# Questions and answers on an antibody Fv against a leucine-rich repeat protein

The target is a leucine-rich repeat domain-containing protein from Ruminococcus.

Target sequence: GIASGAFDGCTSLNSINIPDNIRIIEDYTFCDCTSLKQLFLSRNISHIYSRALENCTLLEKITIYDKIEYIADNAFEGCDKLTIYGIKGSYAEQYANEHNIPFEELDTIY

Starting design, an antibody Fv with each chain numbered sequentially: VH: QVQLQQSGAELMNPGASVKISCKSTGYTFKHAILEWVKQRPGHGLEWMGEIEVYPGRTNHNEKFKGKAIFTADASSNTAYMELSSLTSEDSAVYYCARYVGGVKTAKGYWGQGTLVTVSA VL: DVLMTQTPLSLPVSLGDQASISCRSSQTLLRSSGNNYLEWYLQKPGQSPKLLIYKASNRASGVPDRVSGSGSGTDFTLKISRVEAEDLGVYYCFQDLHLPRTFGGGTKLEIK

Folding the sequences together gives this model.
């Protein structure tokens, strides 16, 4: 996984792709990344820990796939523009609803 | 919403151990971060530590390391705190709490508290 | 440990008064991103604490407009514009940035 707090407070970070071999987004990894607009999680992400993306105020979209096992209650606190994209009926949808985060079903194109 | 229901009051002998339960209903328990708070009679609030329920990861106030153990059982939606080697200093009300942060909102949920009294 | 100092210890008021409670931390609670990691709680007699304010100035769900928080860095204030009976109790500030998390010593808001 990416080390705890690896990009904590990186207010200039605009975009990042998470490598496919990363399964865990640790505590505070992108906390207060207030300029982050694009974050691309791999399909292998299973855990998103405490405050991992707290206050990513410009982040509009995150896709959460079917390997997700755990997202901390405060992982997306303050992500005021965020929509979670995921599989209908999944843990990601339940999480989004319980945290007042808009949810969109992944486009099953074709 | 969340409700946290704690176990009832305990009268304990010095040197004993006690296990306090905190049963959660409402929102999914799996992603909860539960905090434990101590309040001695006539005193303020003291943060003891926290547990991320699903992975079982904990952070302790160093003062309570060795005194308190935090666990959780996902199948029963219940968190536990075990206090060991009880002394009169452990006589207090103990709270469990859950903070649910969301988009432009936050909600705090607290159990009703569990009174532990350690006899002299 | 981050020391959280509240003043006054006791604040006697009449209903309808404005009340102001101060909290000072021994270390900054402000992150470089501009966020302050300070919460305010109210505990009424015989009850569990209730979250009022998060991130220094945001009202939690169900908290009336007359309750507000302000401040930054090390100095924070909770204000109640028109005290009502339901506002009486002990107010605690709480810092959520540094481990261990710490509460202030409390301020009792009570009728004169």
């Amino acid at each position: 996984g990416i080390a705890s707090g690896a990009f904590d407070g990186c207010t200039s970070l605009n975009s990042i792709n998470i490598p496919d071999n990363i399964r865990i987004i640790e505590d505070y990894t992108f906390c207060d990344c207030t300029s982050l607009k694009q974050l691309f999680l791999s399909r292998n992400i299973s855990h998103i820990y405490s405050r991992a993306l707290e206050n990513c105020t410009l982040l509009e979209k995150i896709t959460i796939y079917d390997k997700i096992e755990y997202i901390a209650d405060n992982a997306f606190e303050g992500c005021d523009k965020l929509t979670i994209y995921g599989i209908k009926g999944s843990y990601a949808e339940q999480y989004a609803n319980e945290h007042n985060i808009p949810f969109e079903e992944l486009d099953t194109i074709y | 919403q969340v409700q946290l229901q704690q176990s009832g009051a305990e009268l304990m002998n010095p040197g004993a151990s006690v296990k306090i339960s905190c049963k959660s209903t409402g929102y999914t328990f799996k992603h909860a971060i539960l905090e434990w708070v101590k309040q001695r009679p006539g005193h303020g609030l003291e943060w003891m530590g926290e547990i991320e329920v699903y992975p079982g990861r904990t952070n302790h106030n160093e003062k309570f390391k060795g005194k308190a153990i935090f666990t959780a059982d996902a199948s029963s939606n219940t968190a536990y705190m075990e206090l060991s080697s009880l002394t009169s200093e452990d006589s207090a009300v103990y709270y469990c709490a859950r903070y649910v942060g969301g988009v432009k909102t936050a909600k705090g949920y607290w159990g009703q508290g569990t009174l532990v009294t350690v006899s002299a | 440990d981050v020391l959280m100092t509240q003043t006054p210890l006791s604040l006697p008021v009449s209903l309808g008064d404005q009340a102001s409670i101060s909290c000072r931390s021994s270390q900054t609670l402000l992150r470089s991103s501009g966020n302050n990691y300070l919460e305010w709680y109210l505990q009424k007699p015989g009850q569990s604490p209730k979250l009022l304010i998060y991130k220094a100035s945001n009202r939690a769900s169900g908290v009336p407009d007359r309750v507000s928080g302000s401040g930054s860095g090390t100095d924070f204030t909770l204000k109640i514009s028109r005290v009502e009976a339901e506002d009486l109790g002990v107010y605690y500030c709480f810092q959520d940035l540094h481990l261990p998390r710490t509460f202030g010593g409390g301020t009792k808001l009570e009728i004169k």

All structures here are computed models, and every verdict on binding comes from a model's scoring of the interface, not from a measurement.

## 1. Y99S and G101L in VH

Y99S together with G101L in VH would impair recognition of the target. True?

Prediction: True, recognition would be badly impaired, and the starting design remains the running best. Both residues sit in CDR-H3. In the starting design, VH Tyr99 hydrogen-bonds to target Glu77 and packs against it, while VH Gly101 only grazes Asp73, Glu77 and His99. The mutant has no reliable modelled placement, so its new contacts cannot be read. Serine is much smaller than tyrosine and has no ring, which may leave Glu77 poorly covered, though the two mutations cannot be separated.

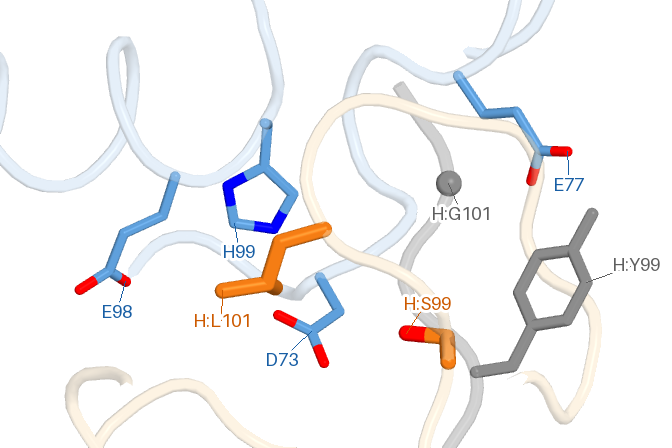
VH Y99S and G101L laid onto the earlier design's pose, with old side chains gray, new ones orange and target Asp73, Glu77, Glu98 and His99 blue. Dashes in these pictures mark polar contacts in a single prediction; the text counts only contacts that most of the models share.

## 2. A106L in VH and Y54I in VL

Kindly let me know what you would expect A106L in VH with Y54I in VL to do to the strength of binding, if anything.

Prediction: Probably weaken it, so the running best is unchanged. VH Ala106, in CDR-H3, makes only marginal contact with target Glu77; Leu106 packs on it properly. VL residue 54, in the framework, stays at the margin of Glu77 as either tyrosine or isoleucine. Elsewhere, VL Tyr37 stops packing on target Arg51. One inference is that a greasy leucine gains little from lying against a charged glutamate.

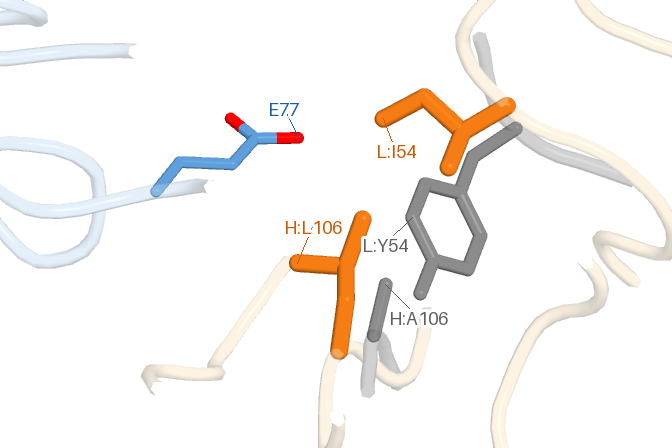
VH A106L and VL Y54I, drawn with target Glu77.

## 3. Y54R and Y99F in VH

If you tried Y54R and Y99F together in VH, what outcome for binding would you anticipate?

Prediction: A steep decline; neither mutation is kept. VH Tyr54, in CDR-H2, hydrogen-bonds to target Glu69 and packs on Glu69 and Tyr70. Arg54 keeps only the packing on Tyr70. In CDR-H3, Phe99 has no stable target contact, where Tyr99 held Glu77. VH Lys30 also loses its hydrogen bond to the Glu69 backbone and its packing there, and VH His31 trades Tyr70 for Gln94. Phenylalanine lacks tyrosine's hydroxyl, so losing the Glu77 hydrogen bond is a plausible part of the cost.

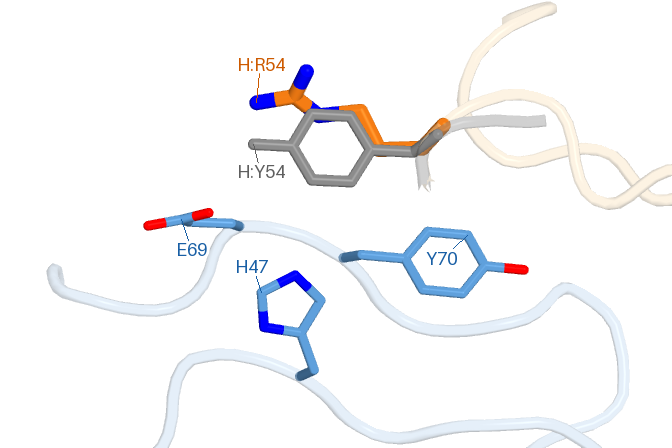
VH Y54R, drawn with target His47, Glu69 and Tyr70.

## 4. V103P in VH and S33A in VL

V103P in VH with S33A in VL would impair recognition of the target. True?

Prediction: Not true; recognition would improve, and both mutations enter the running best. VH Val103, in CDR-H3, packs on target Asp80 and Ile101; Pro103 keeps Ile101 alone. In CDR-L1, VL Ser33 hydrogen-bonds to Asp32, and Ala33 still packs there while its backbone makes a hydrogen bond to the same residue. That may be why losing the serine hydroxyl is tolerated. VH Gly102 gains a backbone pairing with Gly78, and VL Arg31 now packs on Tyr28. Against this, VH His31 loses Ala72 and VH Glu52 loses its hydrogen bond to the Ser50 backbone.

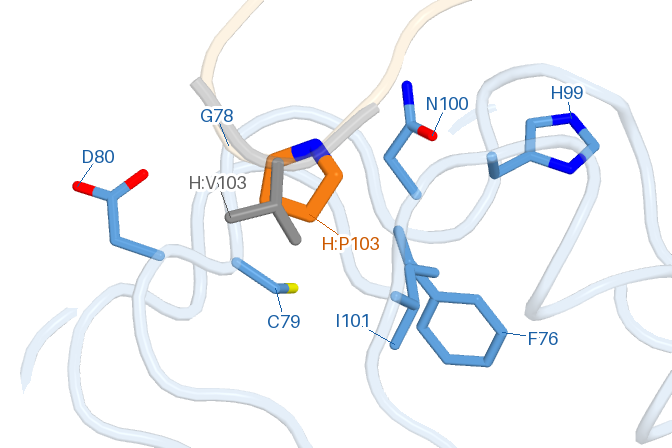
VH V103P, drawn with target Phe76, Gly78, Cys79, Asp80, His99, Asn100 and Ile101.

## 5. A32G and K104G in VH, R31P in VL

Kindly let me know what you would expect A32G and K104G in VH, with R31P in VL, to do to the strength of binding, if anything.

Prediction: Probably weaken it severely, so the running best stands. In that design VL Arg31, in CDR-L1, forms salt bridges with target Asp8 and Asp32 and packs on Tyr28. VH Lys104, in CDR-H3, packs on Asp80, and VH Ala32, in CDR-H1, only skims Asp73. The mutant is modelled in a different pose: Pro31 packs on Arg23, Gly104 has no lasting contact, and Gly32 lies at the edge of Asp107. Proline carries no charge to offer the aspartates, a likely but unisolated contributor.

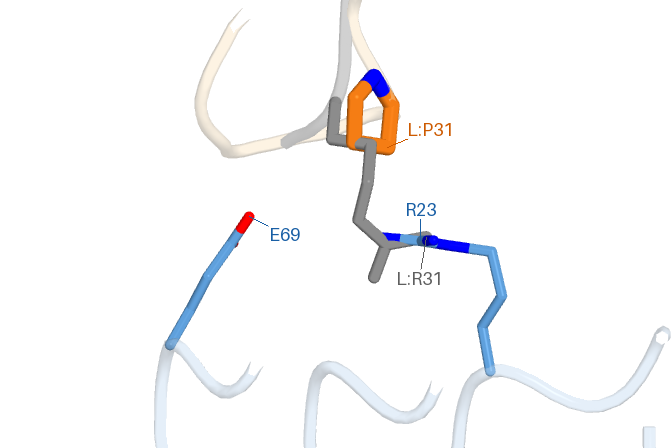
VL R31P with the old binder laid onto the new pose, drawn with target Arg23 and Glu69.

## 6. Y54W in VH and R31Q in VL

If you tried Y54W in VH with R31Q in VL, what outcome for binding would you anticipate?

Prediction: A large decline, and nothing is carried forward. The modelled pose shifts again. VH Trp54 packs on target Phe40 instead of Glu69 and Tyr70. VL Gln31 leaves Asp8, Asp32 and Tyr28, hydrogen-bonding instead to Glu69 and the Lys67 backbone and packing on both residues. Glutamine is polar but neutral, so it cannot replace arginine's salt bridges; that may matter here, although the tryptophan could be equally responsible.

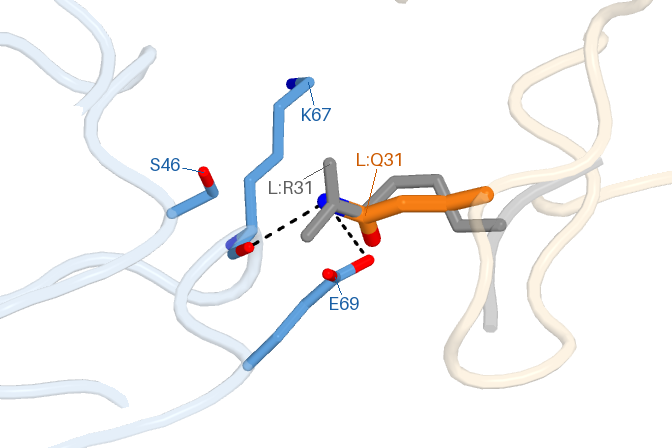
VL R31Q with the old binder laid onto the new pose, drawn with target Ser46, Lys67 and Glu69.

## 7. H31Q and P55I in VH

H31Q together with P55I in VH would impair recognition of the target. True?

Prediction: Not true; recognition would improve, and both mutations join the running best. VH His31, in CDR-H1, packs on target Tyr70, Tyr95 and His99. Gln31 retains only Tyr95 of these, but keeps the backbone pairing with Asp73 and the hydrogen bonds to Tyr91 and Glu98, and adds one to Asp73. In CDR-H2, Ile55 packs on Tyr49 but no longer Tyr70. VH Glu52 also loses Tyr70, and VH Arg57 loses its salt bridge with Glu26. A polar, uncharged glutamine plausibly suits this hydrogen-bonding site.

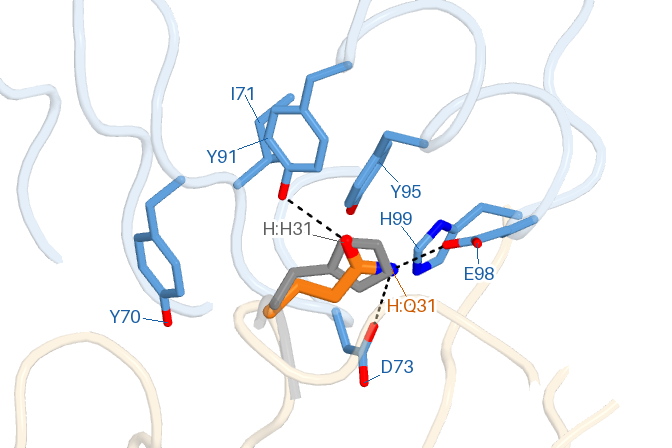
VH H31Q, drawn with target Tyr70, Ile71, Asp73, Tyr91, Tyr95, Glu98 and His99.

## 8. T105S in VH and Y54F in VL

Kindly let me know what you would expect T105S in VH with Y54F in VL to do to the strength of binding, if anything.

Prediction: Probably nothing; the running best is kept without these mutations. VH Thr105, in CDR-H3, has only a fleeting contact with target Asn100, and Ser105 has none that lasts. VL residue 54 remains peripheral to Glu77 as tyrosine or phenylalanine. VH Pro103 picks up a backbone pairing with Gly78. Small changes at residues that contribute so little contact would be expected to matter little.

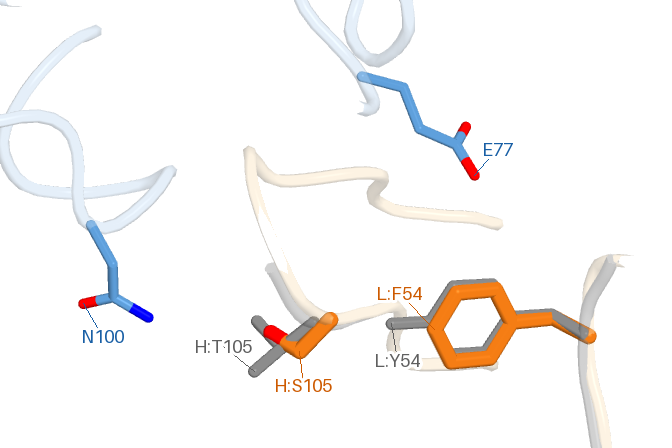
VL Y54F and VH T105S, drawn with target Glu77 and Asn100.

## 9. Y99F in VH and R101Y in VL

If you tried Y99F in VH with R101Y in VL, what outcome for binding would you anticipate?

Prediction: A marked decline, leaving the running best in place. VH Phe99 loses both the hydrogen bond and the packing on target Glu77, and merely brushes Asp73. VL Arg101, in CDR-L3, sits near the like-charged target Arg51; Tyr101 removes that clash of charge but touches Tyr28 and Arg51 only lightly. New contacts from VH Gln31 to Ala72, VH Pro103 to Asp80 and VL Asn35 to Asp32 do not compensate. The missing hydroxyl at VH 99 is again a reasonable suspect.

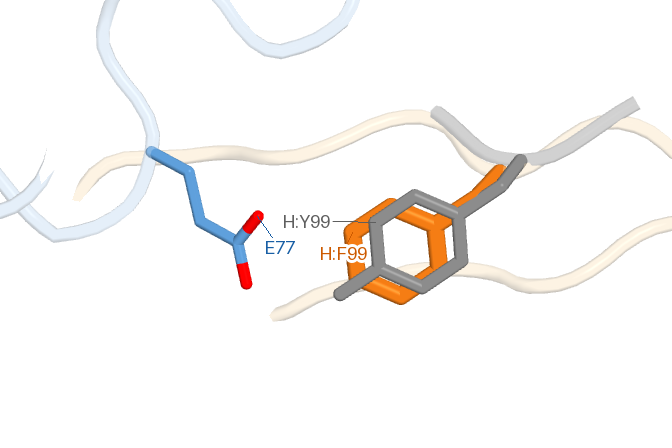
VH Y99F, drawn with target Glu77.

## 10. V100I and P103V in VH

V100I together with P103V in VH would impair recognition of the target. True?

Prediction: True, recognition would be impaired, and Val100 and Pro103 stay in the running best. Both positions are in CDR-H3. Ile100 packs on target His99 just as Val100 does. Val103 packs on Cys79, Asp80 and Ile101, whereas Pro103 reaches only Ile101. VH Gln31 also gains packing on Ala72 and Asp73. The mutant therefore has more contacts yet a worse prediction, and the contacts do not explain why.

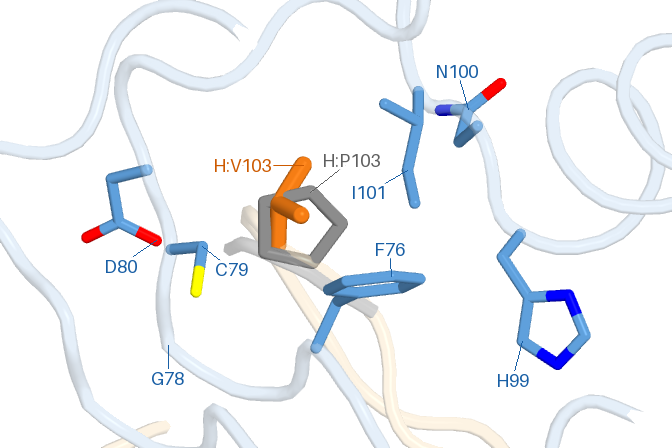
VH P103V, drawn with target Phe76, Gly78, Cys79, Asp80, His99, Asn100 and Ile101.

## 11. Y99R in VH and A33F in VL

Kindly let me know what you would expect Y99R in VH with A33F in VL to do to the strength of binding, if anything.

Prediction: Probably weaken it, so neither mutation is adopted. VH Arg99 forms a salt bridge with target Glu77, replacing tyrosine's hydrogen bond and packing. VL Phe33 packs on Gly9 and Thr11 rather than Asp32. VH Gln31 gains Ala72 and Asp73, and VH Pro103 gains Asp80. Arginine matches the charge of Glu77 but has no aromatic ring, which may be part of the loss; the bulky phenylalanine could be another.

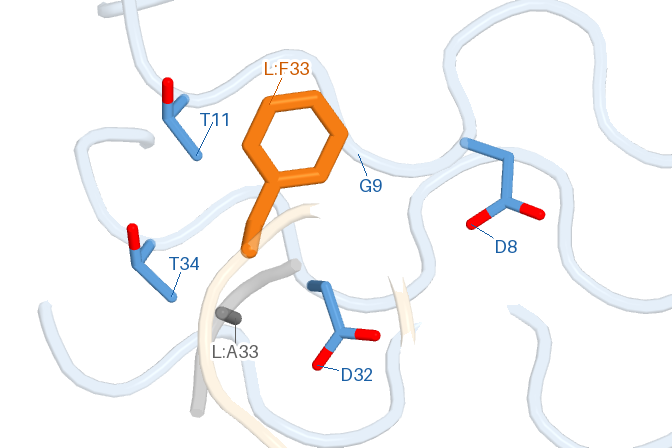
VL A33F, drawn with target Asp8, Gly9, Thr11, Asp32 and Thr34.

## 12. Y27M and R98A in VH, Y37D in VL

If you tried Y27M and R98A in VH with Y37D in VL, what outcome for binding would you anticipate?

Prediction: A severe decline; the running best is untouched. Three contacts are at stake: VH Tyr27 (CDR-H1) packs on target Glu98, VH Arg98 (CDR-H3) forms a salt bridge with Asp73, and VL Tyr37 (CDR-L1) packs on Arg51 and Glu54 and hydrogen-bonds to Glu54 and Asn55. The model cannot place the mutant dependably. Alanine cannot form the Asp73 salt bridge, and aspartate would bring negative charge towards Glu54; either could hurt, but no single mutation can be blamed.

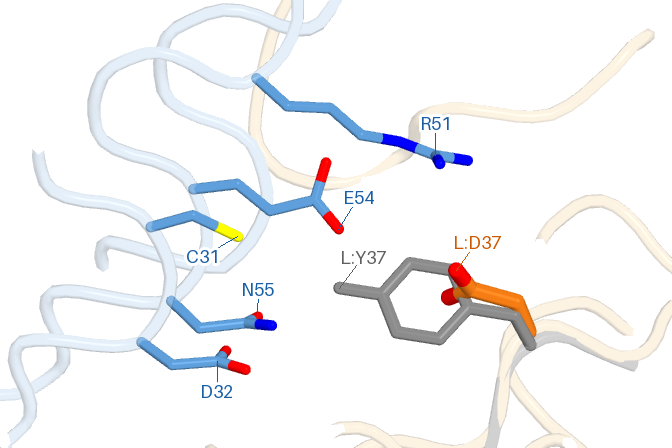
VL Y37D laid onto the earlier design's pose, drawn with target Cys31, Asp32, Arg51, Glu54 and Asn55.

## 13. Y27K, T28N and Y99W in VH

Y27K, T28N and Y99W together in VH would impair recognition of the target. True?

Prediction: True, recognition would be greatly impaired, and all three are dropped. In CDR-H1, Lys27 swaps packing on target Glu98 for a hydrogen bond to its backbone. Asn28 loses Thr28's hydrogen bonds to Gln94 and Glu98, keeping faint contact with Tyr91 and Glu98. Trp99 preserves both the hydrogen bond and the packing on Glu77. VH Val100 loses His99, while Gln31 gains packing on Asp73 and Pro103 a backbone pairing with Gly78. The lost CDR-H1 hydrogen bonds may weigh most, but tryptophan is not cleared.

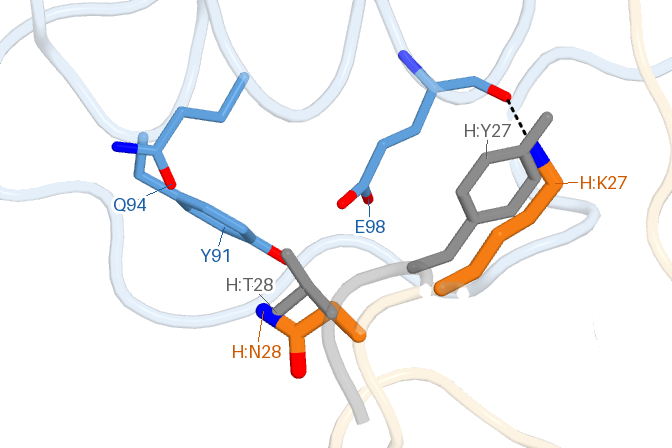
VH T28N and Y27K, drawn with target Tyr91, Gln94 and Glu98.

## 14. Y54R in VH and D96Y in VL

Kindly let me know what you would expect Y54R in VH with D96Y in VL to do to the strength of binding, if anything.

Prediction: Probably weaken it, so the running best persists. VH Tyr54 now packs on target His47, Glu69 and Tyr70 and hydrogen-bonds to Glu69. Arg54 forms a salt bridge with Glu69 and packs on Tyr70. In CDR-L3, VL Asp96 has a salt bridge and a backbone hydrogen bond to Arg51; Tyr96 only packs there. VL Tyr37 loses its packing on Arg51 and its hydrogen bond to Asn55, while VH Pro103 gains Cys79. Neutral tyrosine cannot balance Arg51's charge, which may outweigh the new Glu69 salt bridge.

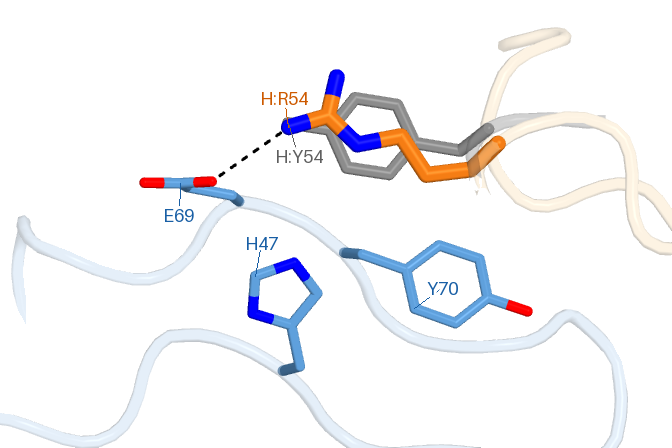
VH Y54R, drawn with target His47, Glu69 and Tyr70.

## 15. Y54G and V100I in VH, N35V in VL

If you tried Y54G and V100I in VH with N35V in VL, what outcome for binding would you anticipate?

Prediction: An improvement, and all three mutations enter the running best. VH Gly54 gives up tyrosine's contacts, leaving only a trace at target Tyr70. Ile100 still packs on His99. VL Val35, in CDR-L1, stays marginal at Asn55 and no longer touches Asp32. Nearby, VL Arg31 adds packing on Asp32, the VL Ser32 backbone hydrogen-bonds to Asp32, and VH Pro103 packs on Cys79. These gains may offset the loss at 54, but which mutation helps is unresolved.

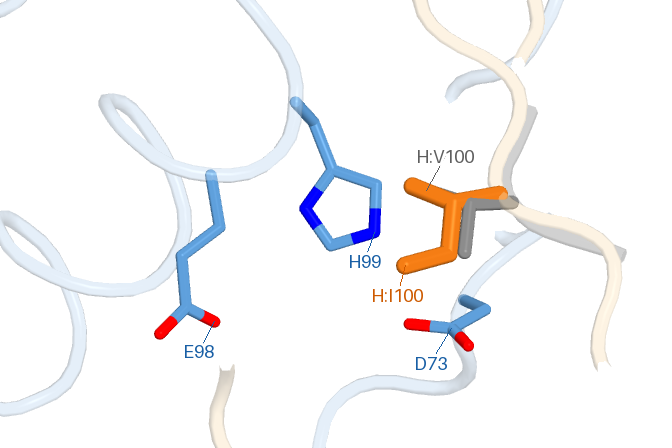
VH V100I, drawn with target Asp73, Glu98 and His99.

## What does this target want from a binder?

The overall best is the mutant from question 15, predicted to bind far better than the starting design. It carries V103P, H31Q, P55I, Y54G and V100I in VH, and S33A and N35V in VL.

Final design: VH: QVQLQQSGAELMNPGASVKISCKSTGYTFKQAILEWVKQRPGHGLEWMGEIEVGIGRTNHNEKFKGKAIFTADASSNTAYMELSSLTSEDSAVYYCARYIGGPKTAKGYWGQGTLVTVSA VL: DVLMTQTPLSLPVSLGDQASISCRSSQTLLRSAGVNYLEWYLQKPGQSPKLLIYKASNRASGVPDRVSGSGSGTDFTLKISRVEAEDLGVYYCFQDLHLPRTFGGGTKLEIK

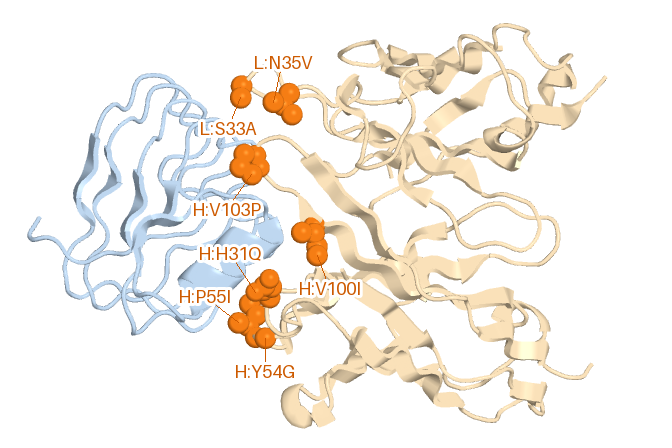
The whole final complex, with the target pale blue, the binder pale orange and the side chains that differ from the start as orange spheres.

The predictions favor positive side chains facing the target's acidic patches. VL Arg31 answers Asp8 and Asp32, and both replacements tried there came with a changed pose and a large predicted loss. VH Arg98 pairs with Asp73, VH Arg57 with Asp27, and VL Lys55 with Glu54 and Glu77; the last two were never varied. Target Arg51 calls for the opposite charge, supplied by VL Asp96.

At VH 99, tyrosine is the safest choice beside Glu77. Serine, phenylalanine, arginine and tryptophan all appeared in losing mutants, though always with other mutations. In CDR-H1, the predictions favor keeping Tyr27 and Thr28 near Glu98, and a polar glutamine at 31.

Proline at VH 103 and a small alanine at VL 33 are favored, with less certainty about why. VH 54 seems able to do without a side chain: glycine sits in the best design, while tryptophan and arginine accompanied losses. Isoleucine at VH 100 appeared in both a losing and a winning mutant, so it proves little alone.

What to avoid, on these predictions, is removing charge opposite Asp8 and Asp32, stripping the hydroxyl from VH Tyr99, or counting contacts as if more were always better.